Substitutions in a minibinder designed against a Tn5 transposase dimerisation domain-containing protein

The target was the transposase Tn5 dimerisation domain-containing protein of a Bacteriovoracaceae bacterium, possibly a single domain of it.

Target sequence: MIWPTKKYLHGLTSIYLKHFQRRVVMIYLFSVIAWRIYYVKHLAEAAPDEDSSLSFSEEESLVLKIENKISDDQRITIREALRFVAKMGGFNGRKSDGEPGTVSIWRGLIKLEAKVEMFRYLKEKYQF

Starting binder sequence: MASSSEEKKKKKKEKERKKRIKKILKKQLELLRPWFKFAVEQLLKGGDPDDPEVIIVLILLTKEFRRQKREIQRLLKKMEP

Predicted complex (target, then binder):
Amino acid sequence: MIWPTKKYLHGLTSIYLKHFQRRVVMIYLFSVIAWRIYYVKHLAEAAPDEDSSLSFSEEESLVLKIENKISDDQRITIREALRFVAKMGGFNGRKSDGEPGTVSIWRGLIKLEAKVEMFRYLKEKYQF
Amino acid sequence: MASSSEEKKKKKKEKERKKRIKKILKKQLELLRPWFKFAVEQLLKGGDPDDPEVIIVLILLTKEFRRQKREIQRLLKKMEP
Repeated sequence: MIWPTKKYLHGLTSIYLKHFQRRVVMIYLFSVIAWRIYYVKHLAEAAPDEDSSLSFSEEESLVLKIENKISDDQRITIREALRFVAKMGGFNGRKSDGEPGTVSIWRGLIKLEAKVEMFRYLKEKYQF
Repeated sequence: MASSSEEKKKKKKEKERKKRIKKILKKQLELLRPWFKFAVEQLLKGGDPDDPEVIIVLILLTKEFRRQKREIQRLLKKMEP
């Protein structure tokens, strides 16, 4: 059986392994992110209208809502959440000409993780 | 209160939704092991298997595979009833 996330890993490695000297650590990091990209893209294609909780944690969904000025009690779909992630990574969506690509999703997921870490820090520090 | 016919229709739609989501999650669970095998293959191409850094990363990759498997299986259990 052909491994469906192989193309995402190949694209990431061809772009970024040139810049990193620690191959072993980078293979781990890119493998994890390639799976995450496949996982969320597959759900967004197959079940775009389902709640974002199938693909994203509560903290991730909350950060996405804050970034997009959406009330925390308002539901967002997997498709909406993925497009919000991609927007953080440079996806514009201005022409409605398709779904976000791997590079914008990858960049957005990195930014989302950083923001989730800051959110956890603030939540613990201010006990909310 | 919804009529008996409306309750049956609502139950049928929810059962079909859960069936569709379950199918997606089962496919993802099937693909998780090939992802892990490919990642291990790339790791061993890139490093010496006796190198402590390679061993540590292999352990981390195995833990990530197990974590993803548990999460997908947890979601699948929610779709059973």

All structures and effects on binding described here are a computational model's estimates, presumably reasonable but never measured.

The first trial made the swap I21L in the binder's first helix, where Ile21 packed against the target's Glu50 and Leu54. Predicted binding was improved, and this variant became the baseline, the design on which further swaps were made. Leu21 kept the same partners, while minor contacts shifted elsewhere. Leucine is as hydrophobic as isoleucine but better suited to a helix, which may explain the gain.

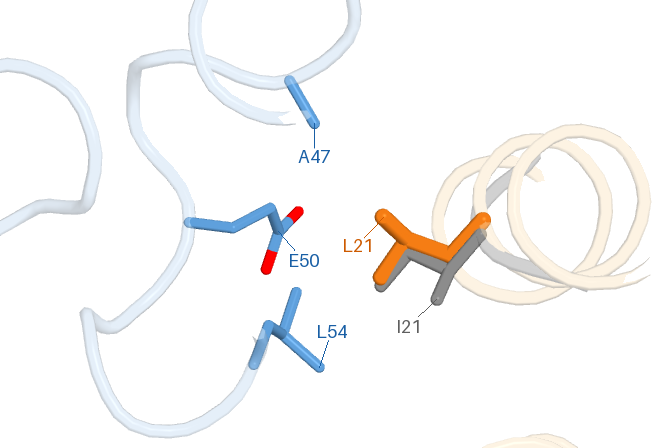
I21L near the target's Ala47, Glu50 and Leu54, with the old side chain gray, the new one orange and target residues blue. Only one of the repeated predictions is pictured each time, with dashes for its possible hydrogen bonds; the text counts only contacts that most of the models share.

Trial 2 introduced L75D in the second helix, replacing a leucine that rested on the target's Leu54. The predicted effect was strongly negative, and the swap was dropped. Asp75 only grazed the target's Tyr39 and Leu54. A short, charged side chain probably could not replace the hydrophobic packing and was costly to shield from water.

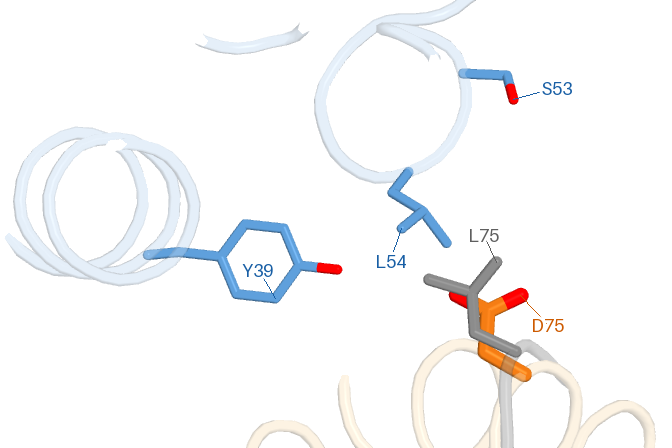
L75D with the target's Tyr39, Ser53 and Leu54.

Trial 3 combined R17K and L31I in the first helix. Arg17 formed a salt bridge with the target's Glu50, and Leu31 packed on the target's Trp35 and Tyr38. Predicted binding was greatly reduced, so neither swap was kept. The complex could not be modelled with confidence. Lysine retains the charge but has less reach than arginine, and isoleucine moves bulk toward the backbone, so either could have been responsible.

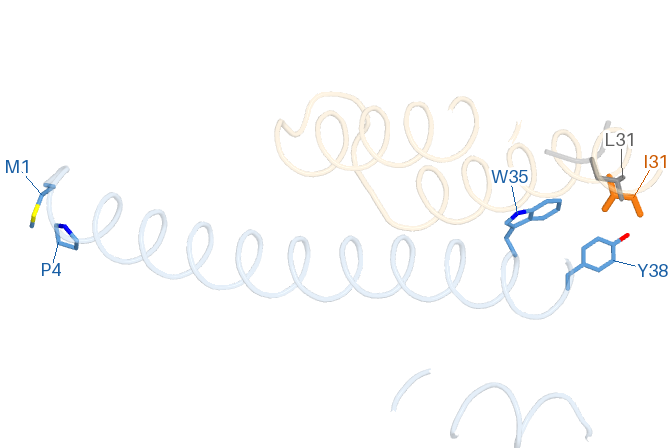
L31I with the target's Met1, Pro4, Trp35 and Tyr38.

In trial 4, L31I was paired with L21Q, which replaced the leucine lying against the target's Glu50 and Leu54. The pair was predicted to be highly deleterious and was discarded. Again no reliable binding arrangement emerged. The recurrence cast suspicion on Ile31, but that swap was never tested alone, and a polar glutamine beside the target's Leu54 could also have been harmful.

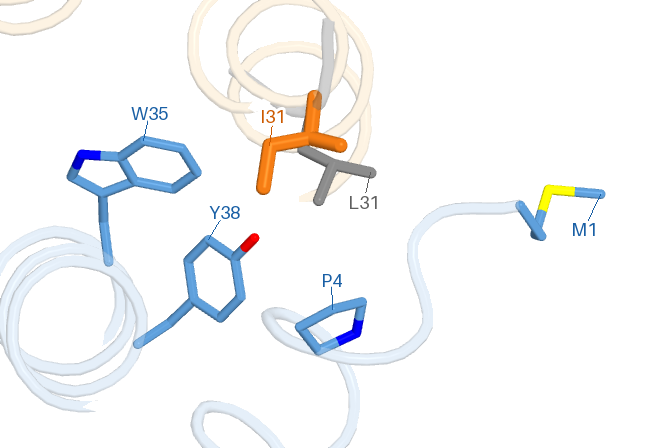
L31I, overlaid on the earlier design's pose, with the target's Met1, Pro4, Trp35 and Tyr38.

Trial 5 made L32F in the first helix and E53D in the second. Leu32 contacted the target's Trp35, and Glu53 the target's Gln21. Predicted binding was sharply reduced, and the baseline stood. Phe32 still met the target's Trp35, while Asp53 only brushed the target's His19 and Gln21. The binder shifted, and its Gln28 lost a hydrogen bond to the backbone of the target's Tyr39. The larger ring may have displaced the helix, though this trial could not separate the swaps.

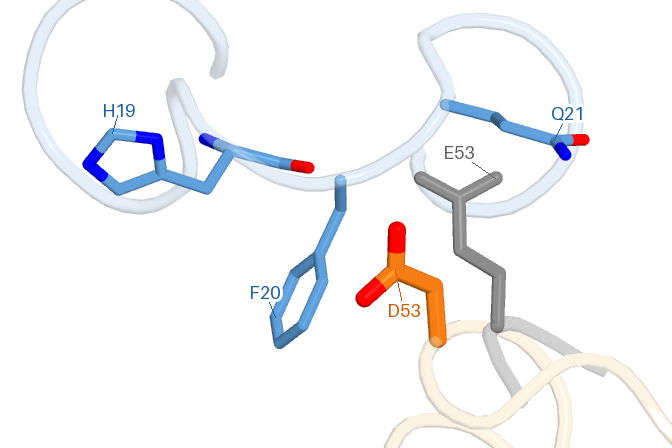
E53D with the target's His19, Phe20 and Gln21.

Trial 6 tested R20E and I24Y, both in the first helix. Arg20 made a salt bridge with the target's Glu50 and a hydrogen bond to the backbone of its Ala46, a residue on which the binder's Ile24 also packed. The predicted effect was severely negative, and both were rejected. No dependable placement was found. Glutamate would repel the target's Glu50, and tyrosine might crowd the surface around its Ala46; either could account for the loss.

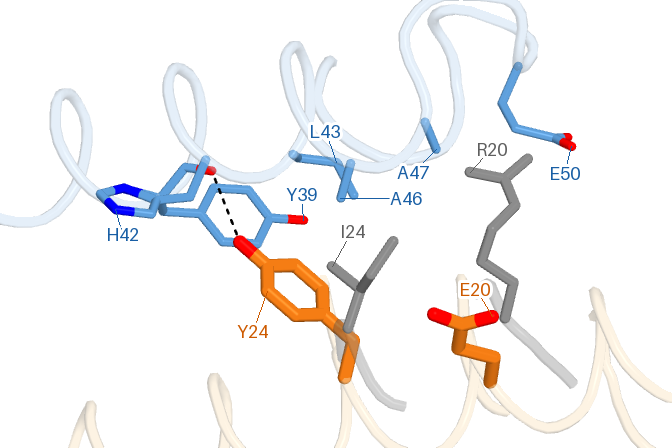
I24Y and R20E with the target's Tyr39, His42, Leu43, Ala46, Ala47 and Glu50.

Trial 7 examined L32F alone, again replacing the leucine against the target's Trp35. This swap was predicted to be strongly deleterious and was not retained. The binder's position became uncertain. Phe32 was thus damaging without E53D, presumably because a rigid ring did not fit the space that leucine filled.

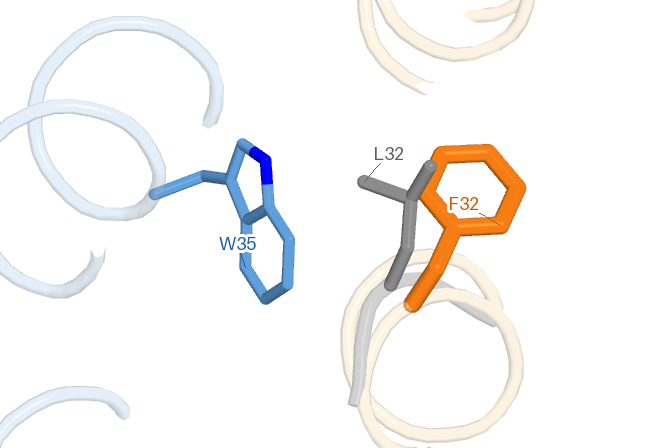
L32F beside the target's Trp35.

Trial 8 made W35L in the first helix. The binder's Trp35 packed on the target's Ser31 and Trp35 and donated a hydrogen bond to the backbone of that serine. Predicted binding was greatly reduced, leaving the baseline as it was. The model gave no trustworthy complex. Leucine lacks both the broad aromatic face and the hydrogen-bond donor, and the lost surface may have left this site underfilled.

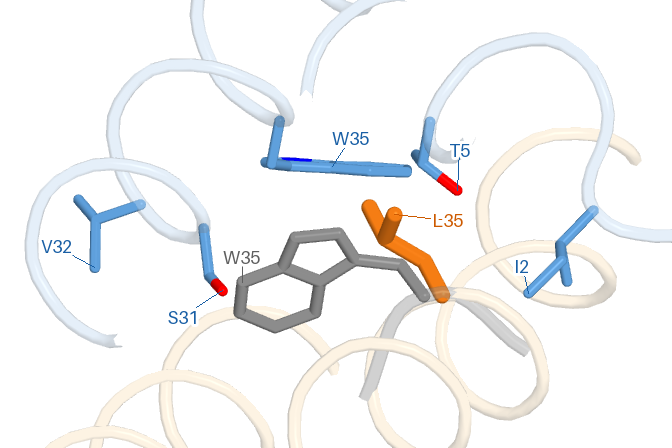
W35L, superposed on the earlier design's pose, with the target's Ile2, Thr5, Ser31, Val32 and Trp35.

In trial 9, E64I replaced a glutamate of the second helix that lay against the target's Val32. The predicted effect was strongly negative, and the swap was set aside. No confident arrangement was obtained, although isoleucine might seem a natural partner for valine. Its branching close to the backbone may have fitted poorly, or the position may have needed a polar group.

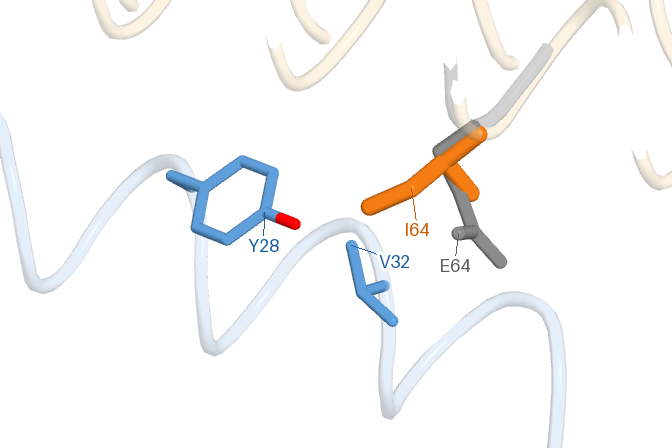
E64I, placed on the earlier design's pose, with the target's Tyr28 and Val32.

Trial 10 introduced P34I in the first helix, where Pro34 had no consistent contact with the target in the baseline. The swap was predicted to be neutral and was not carried forward. Ile34 likewise found no steady partner, suggesting a peripheral position. The binder's Gln28 lost its hydrogen bond to the backbone of the target's Tyr39, at no evident net cost.

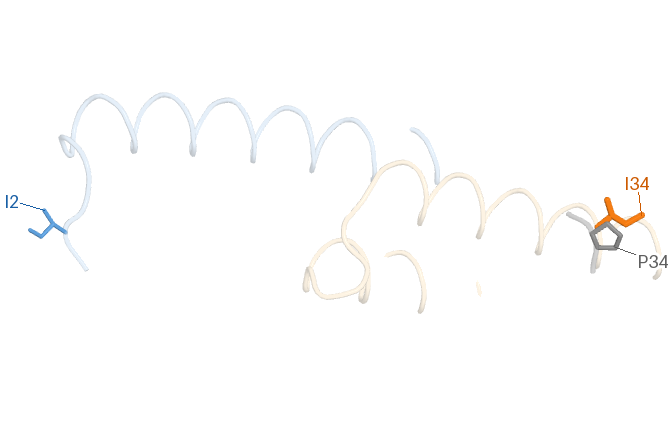
P34I near the target's Ile2.

Trial 11 combined Q28L and W35F in the first helix. Gln28 packed on the target's Tyr39 and His42, hydrogen bonding to the backbone of the former and to the latter. The binder's Trp35 lay on the target's Ser31 and Trp35, with a hydrogen bond to the serine backbone. Predicted binding was improved, and both swaps entered the baseline. Leu28 packed on the target's Tyr38 and Tyr39, and Phe35 on its Ser31, Ala34 and Trp35. The binder's Ile24 also reached the target's His42, and its Phe36 the target's Trp35. Nonpolar packing on this aromatic surface apparently outweighed the lost hydrogen bonds, though neither swap could be credited alone. Together with W35L, this suggested that a ring mattered more at binder position 35 than a donor.

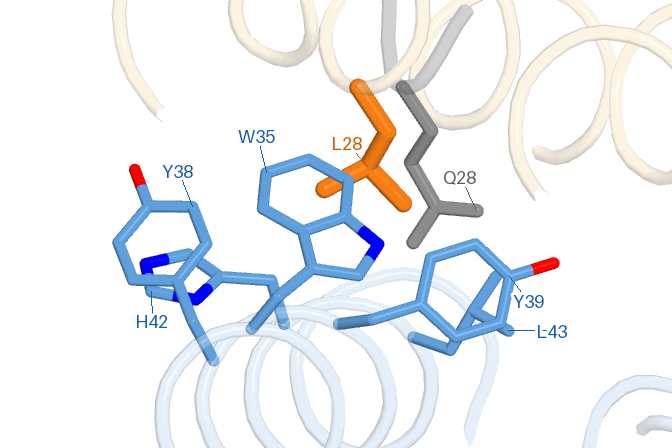
Q28L among the target's Trp35, Tyr38, Tyr39, His42 and Leu43.

Trial 12 returned to the glutamate facing the target's Val32, with E64H. The predicted effect was positive, and the swap was adopted. His64 kept the contact with that valine. Around the target's Trp35, the binder's Phe65 gained packing, Phe36 lost it, and Gln68 lost a hydrogen bond. Histidine offers a flat, largely uncharged face while remaining polar and unbranched near the backbone, which may be why it fared better than glutamate or isoleucine.

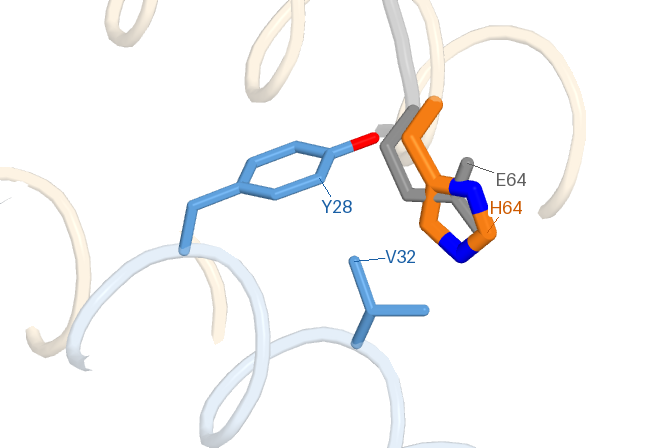
E64H with the target's Tyr28 and Val32.

Trial 13 made E53N, shortening and neutralizing the side chain that touched the target's Gln21. Predicted binding was essentially unchanged, so glutamate stayed. Asn53 made only glancing contact with the target's Val24, implying that the original charge and packing contributed little.

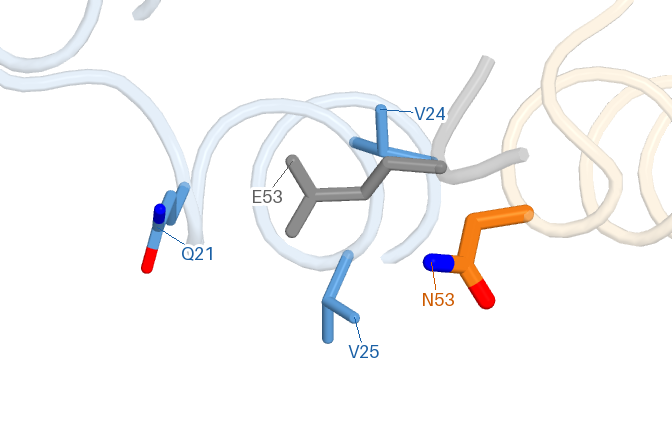
E53N with the target's Gln21, Val24 and Val25.

Trial 14 paired L28F with D51W. Leu28 sat among the target's Trp35, Tyr38 and Tyr39, whereas Asp51, in the loop between the binder's helices, scarcely reached the target's Phe20. The combination was predicted to be highly deleterious and was abandoned. The binder could not be placed reliably. Phenylalanine may have overfilled the aromatic site, but tryptophan could also have disturbed the loop.

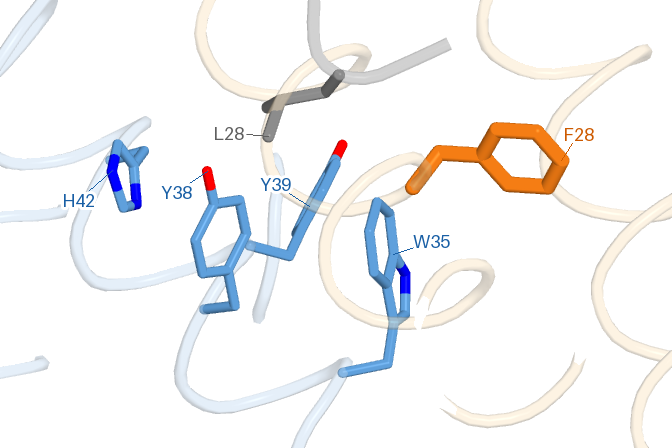
L28F, overlaid on the earlier design's pose, with the target's Trp35, Tyr38, Tyr39 and His42.

Trial 15 tested G46E at the end of the first helix, where Gly46 made marginal contact with the target's Phe20 and Arg23. The predicted effect was negligible, and the baseline was retained. Glu46 packed on the target's Ile27 but formed no salt bridge with its Arg23. The added packing was perhaps offset by bringing a charge against a nonpolar residue.

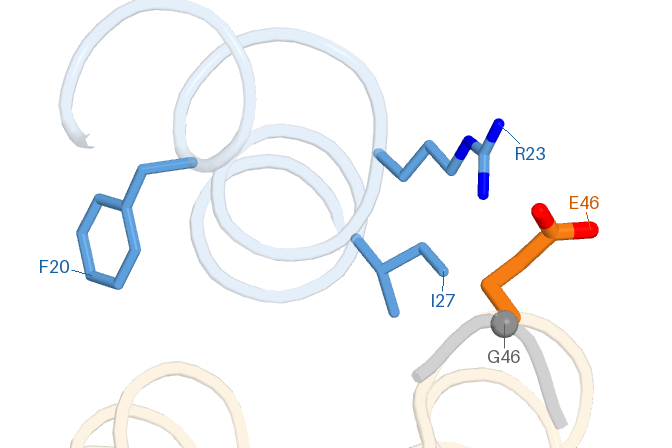
G46E with the target's Phe20, Arg23 and Ile27.

In trial 16, I56F changed a residue of the second helix that had no steady target contact. Predicted binding was reduced, and isoleucine was kept. Phe56 also stayed clear of the target, so the contacts did not explain the decline. An effect on the binder's own packing was possible.

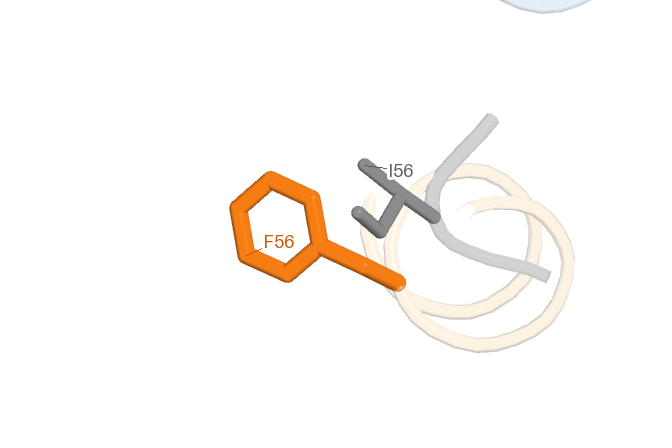
I56F, with no target residue close enough to be drawn.

Trial 17 introduced Q68I in the second helix, where Gln68 lay against the target's Trp35. The predicted effect was strongly negative, and the swap was discarded. Ile68 still packed on the same tryptophan, leaving no obvious cause among the contacts. As at binder position 64, a longer, polar side chain may have suited the site better than a branched, hydrophobic one.

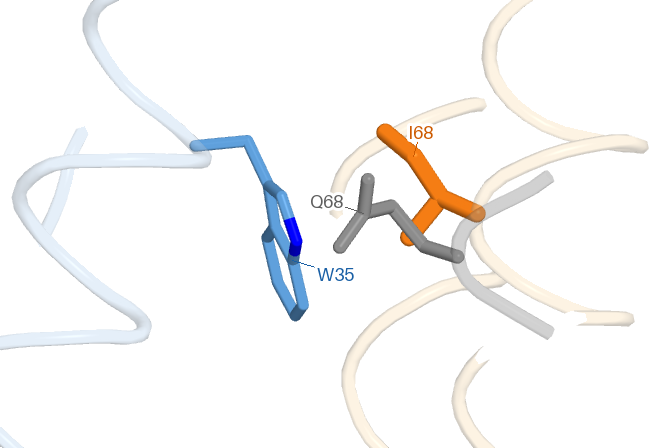
Q68I beside the target's Trp35.

Trial 18 made E53Q, removing the charge but keeping the length of the side chain on the target's Gln21. This was predicted to be neutral and was not adopted. Gln53 only skimmed the target's Val24 and Val25. The binder's Phe35 gained contact with the target's Thr5, and its Phe38 with the target's Lys6 and Leu9, without evident benefit. The charge again seemed dispensable.

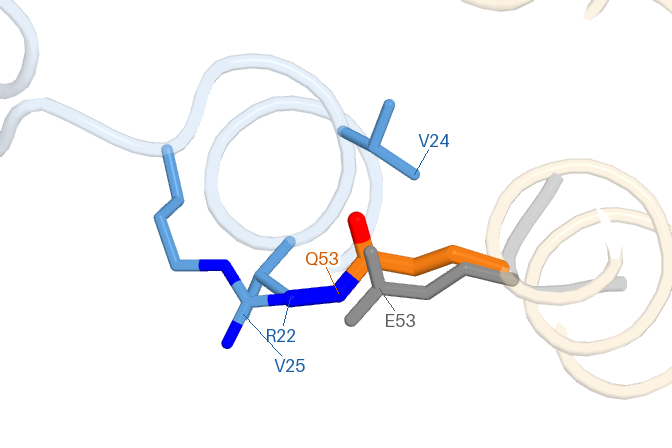
E53Q, with the old binder superposed on the new pose, near the target's Arg22, Val24 and Val25.

Trial 19 combined E53Y and L60G in the second helix, where Glu53 touched the target's Gln21 and Leu60 its Tyr28. Predicted binding was about the same, and neither swap was kept. Tyr53 packed on the target's Gln21, Gly60 nearly lost touch with its Tyr28, and the binder's Leu28 gained contact with the target's Leu43. The binder's Val57 and Leu61 may have covered the target's tyrosine sufficiently, or opposing effects of the swaps may have cancelled.

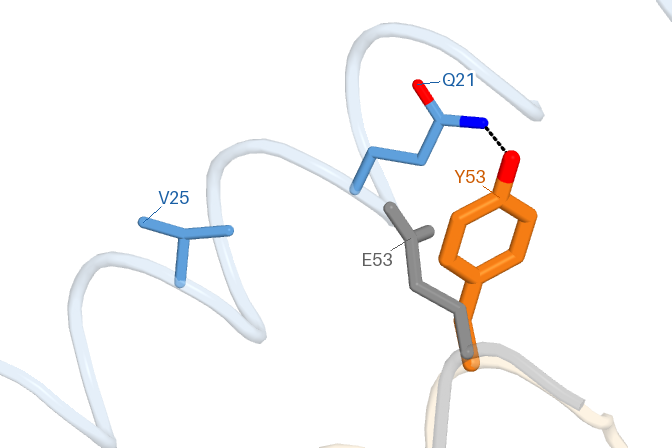
E53Y with the target's Gln21 and Val25.

The best design overall was the baseline established in trial 12, carrying I21L, Q28L, W35F and E64H. Its predicted binding was greatly improved over the start, and its interface was modelled with confidence.

Final binder sequence: MASSSEEKKKKKKEKERKKRLKKILKKLLELLRPFFKFAVEQLLKGGDPDDPEVIIVLILLTKHFRRQKREIQRLLKKMEP

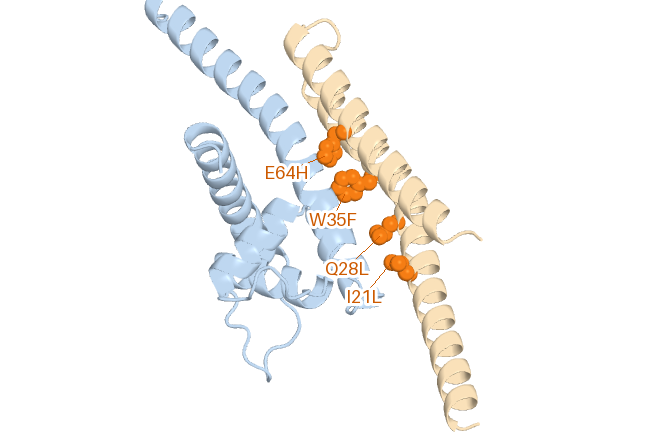
The final complex, with the target pale blue, the binder pale orange and the side chains that differ from the start as orange spheres.

Overall, the predictions favored closely fitted nonpolar side chains along the target's helical surface. Around the target's Trp35, Tyr38 and Tyr39, they favored leucine at binder positions 28, 31 and 32 and an aromatic ring at 35, with Phe65 and Ile72 also in contact. The binder's Leu21 and Leu75 covered the target's Leu54, Ile24 lay on the target's His42, Leu43 and Ala46, and Arg17 paired with the target's Glu50. The binder's Leu43, Val57, Leu60 and Leu61 extended the interface over the target's Val24 and Tyr28. Polar residues were preferred to isoleucine at binder positions 64 and 68, with histidine against the target's Val32 and glutamine against its Trp35. Binder positions 34, 46 and 53 appeared tolerant.

The predictions disfavored aspartate at binder position 75, phenylalanine at 32 or 56, leucine at 35 and isoleucine at 64 or 68. Larger rings at binder positions 24, 28 and 51, isoleucine at 31, glutamine at 21 and changes to the arginines facing the target's Glu50 also warranted caution, although each was tested only alongside another swap.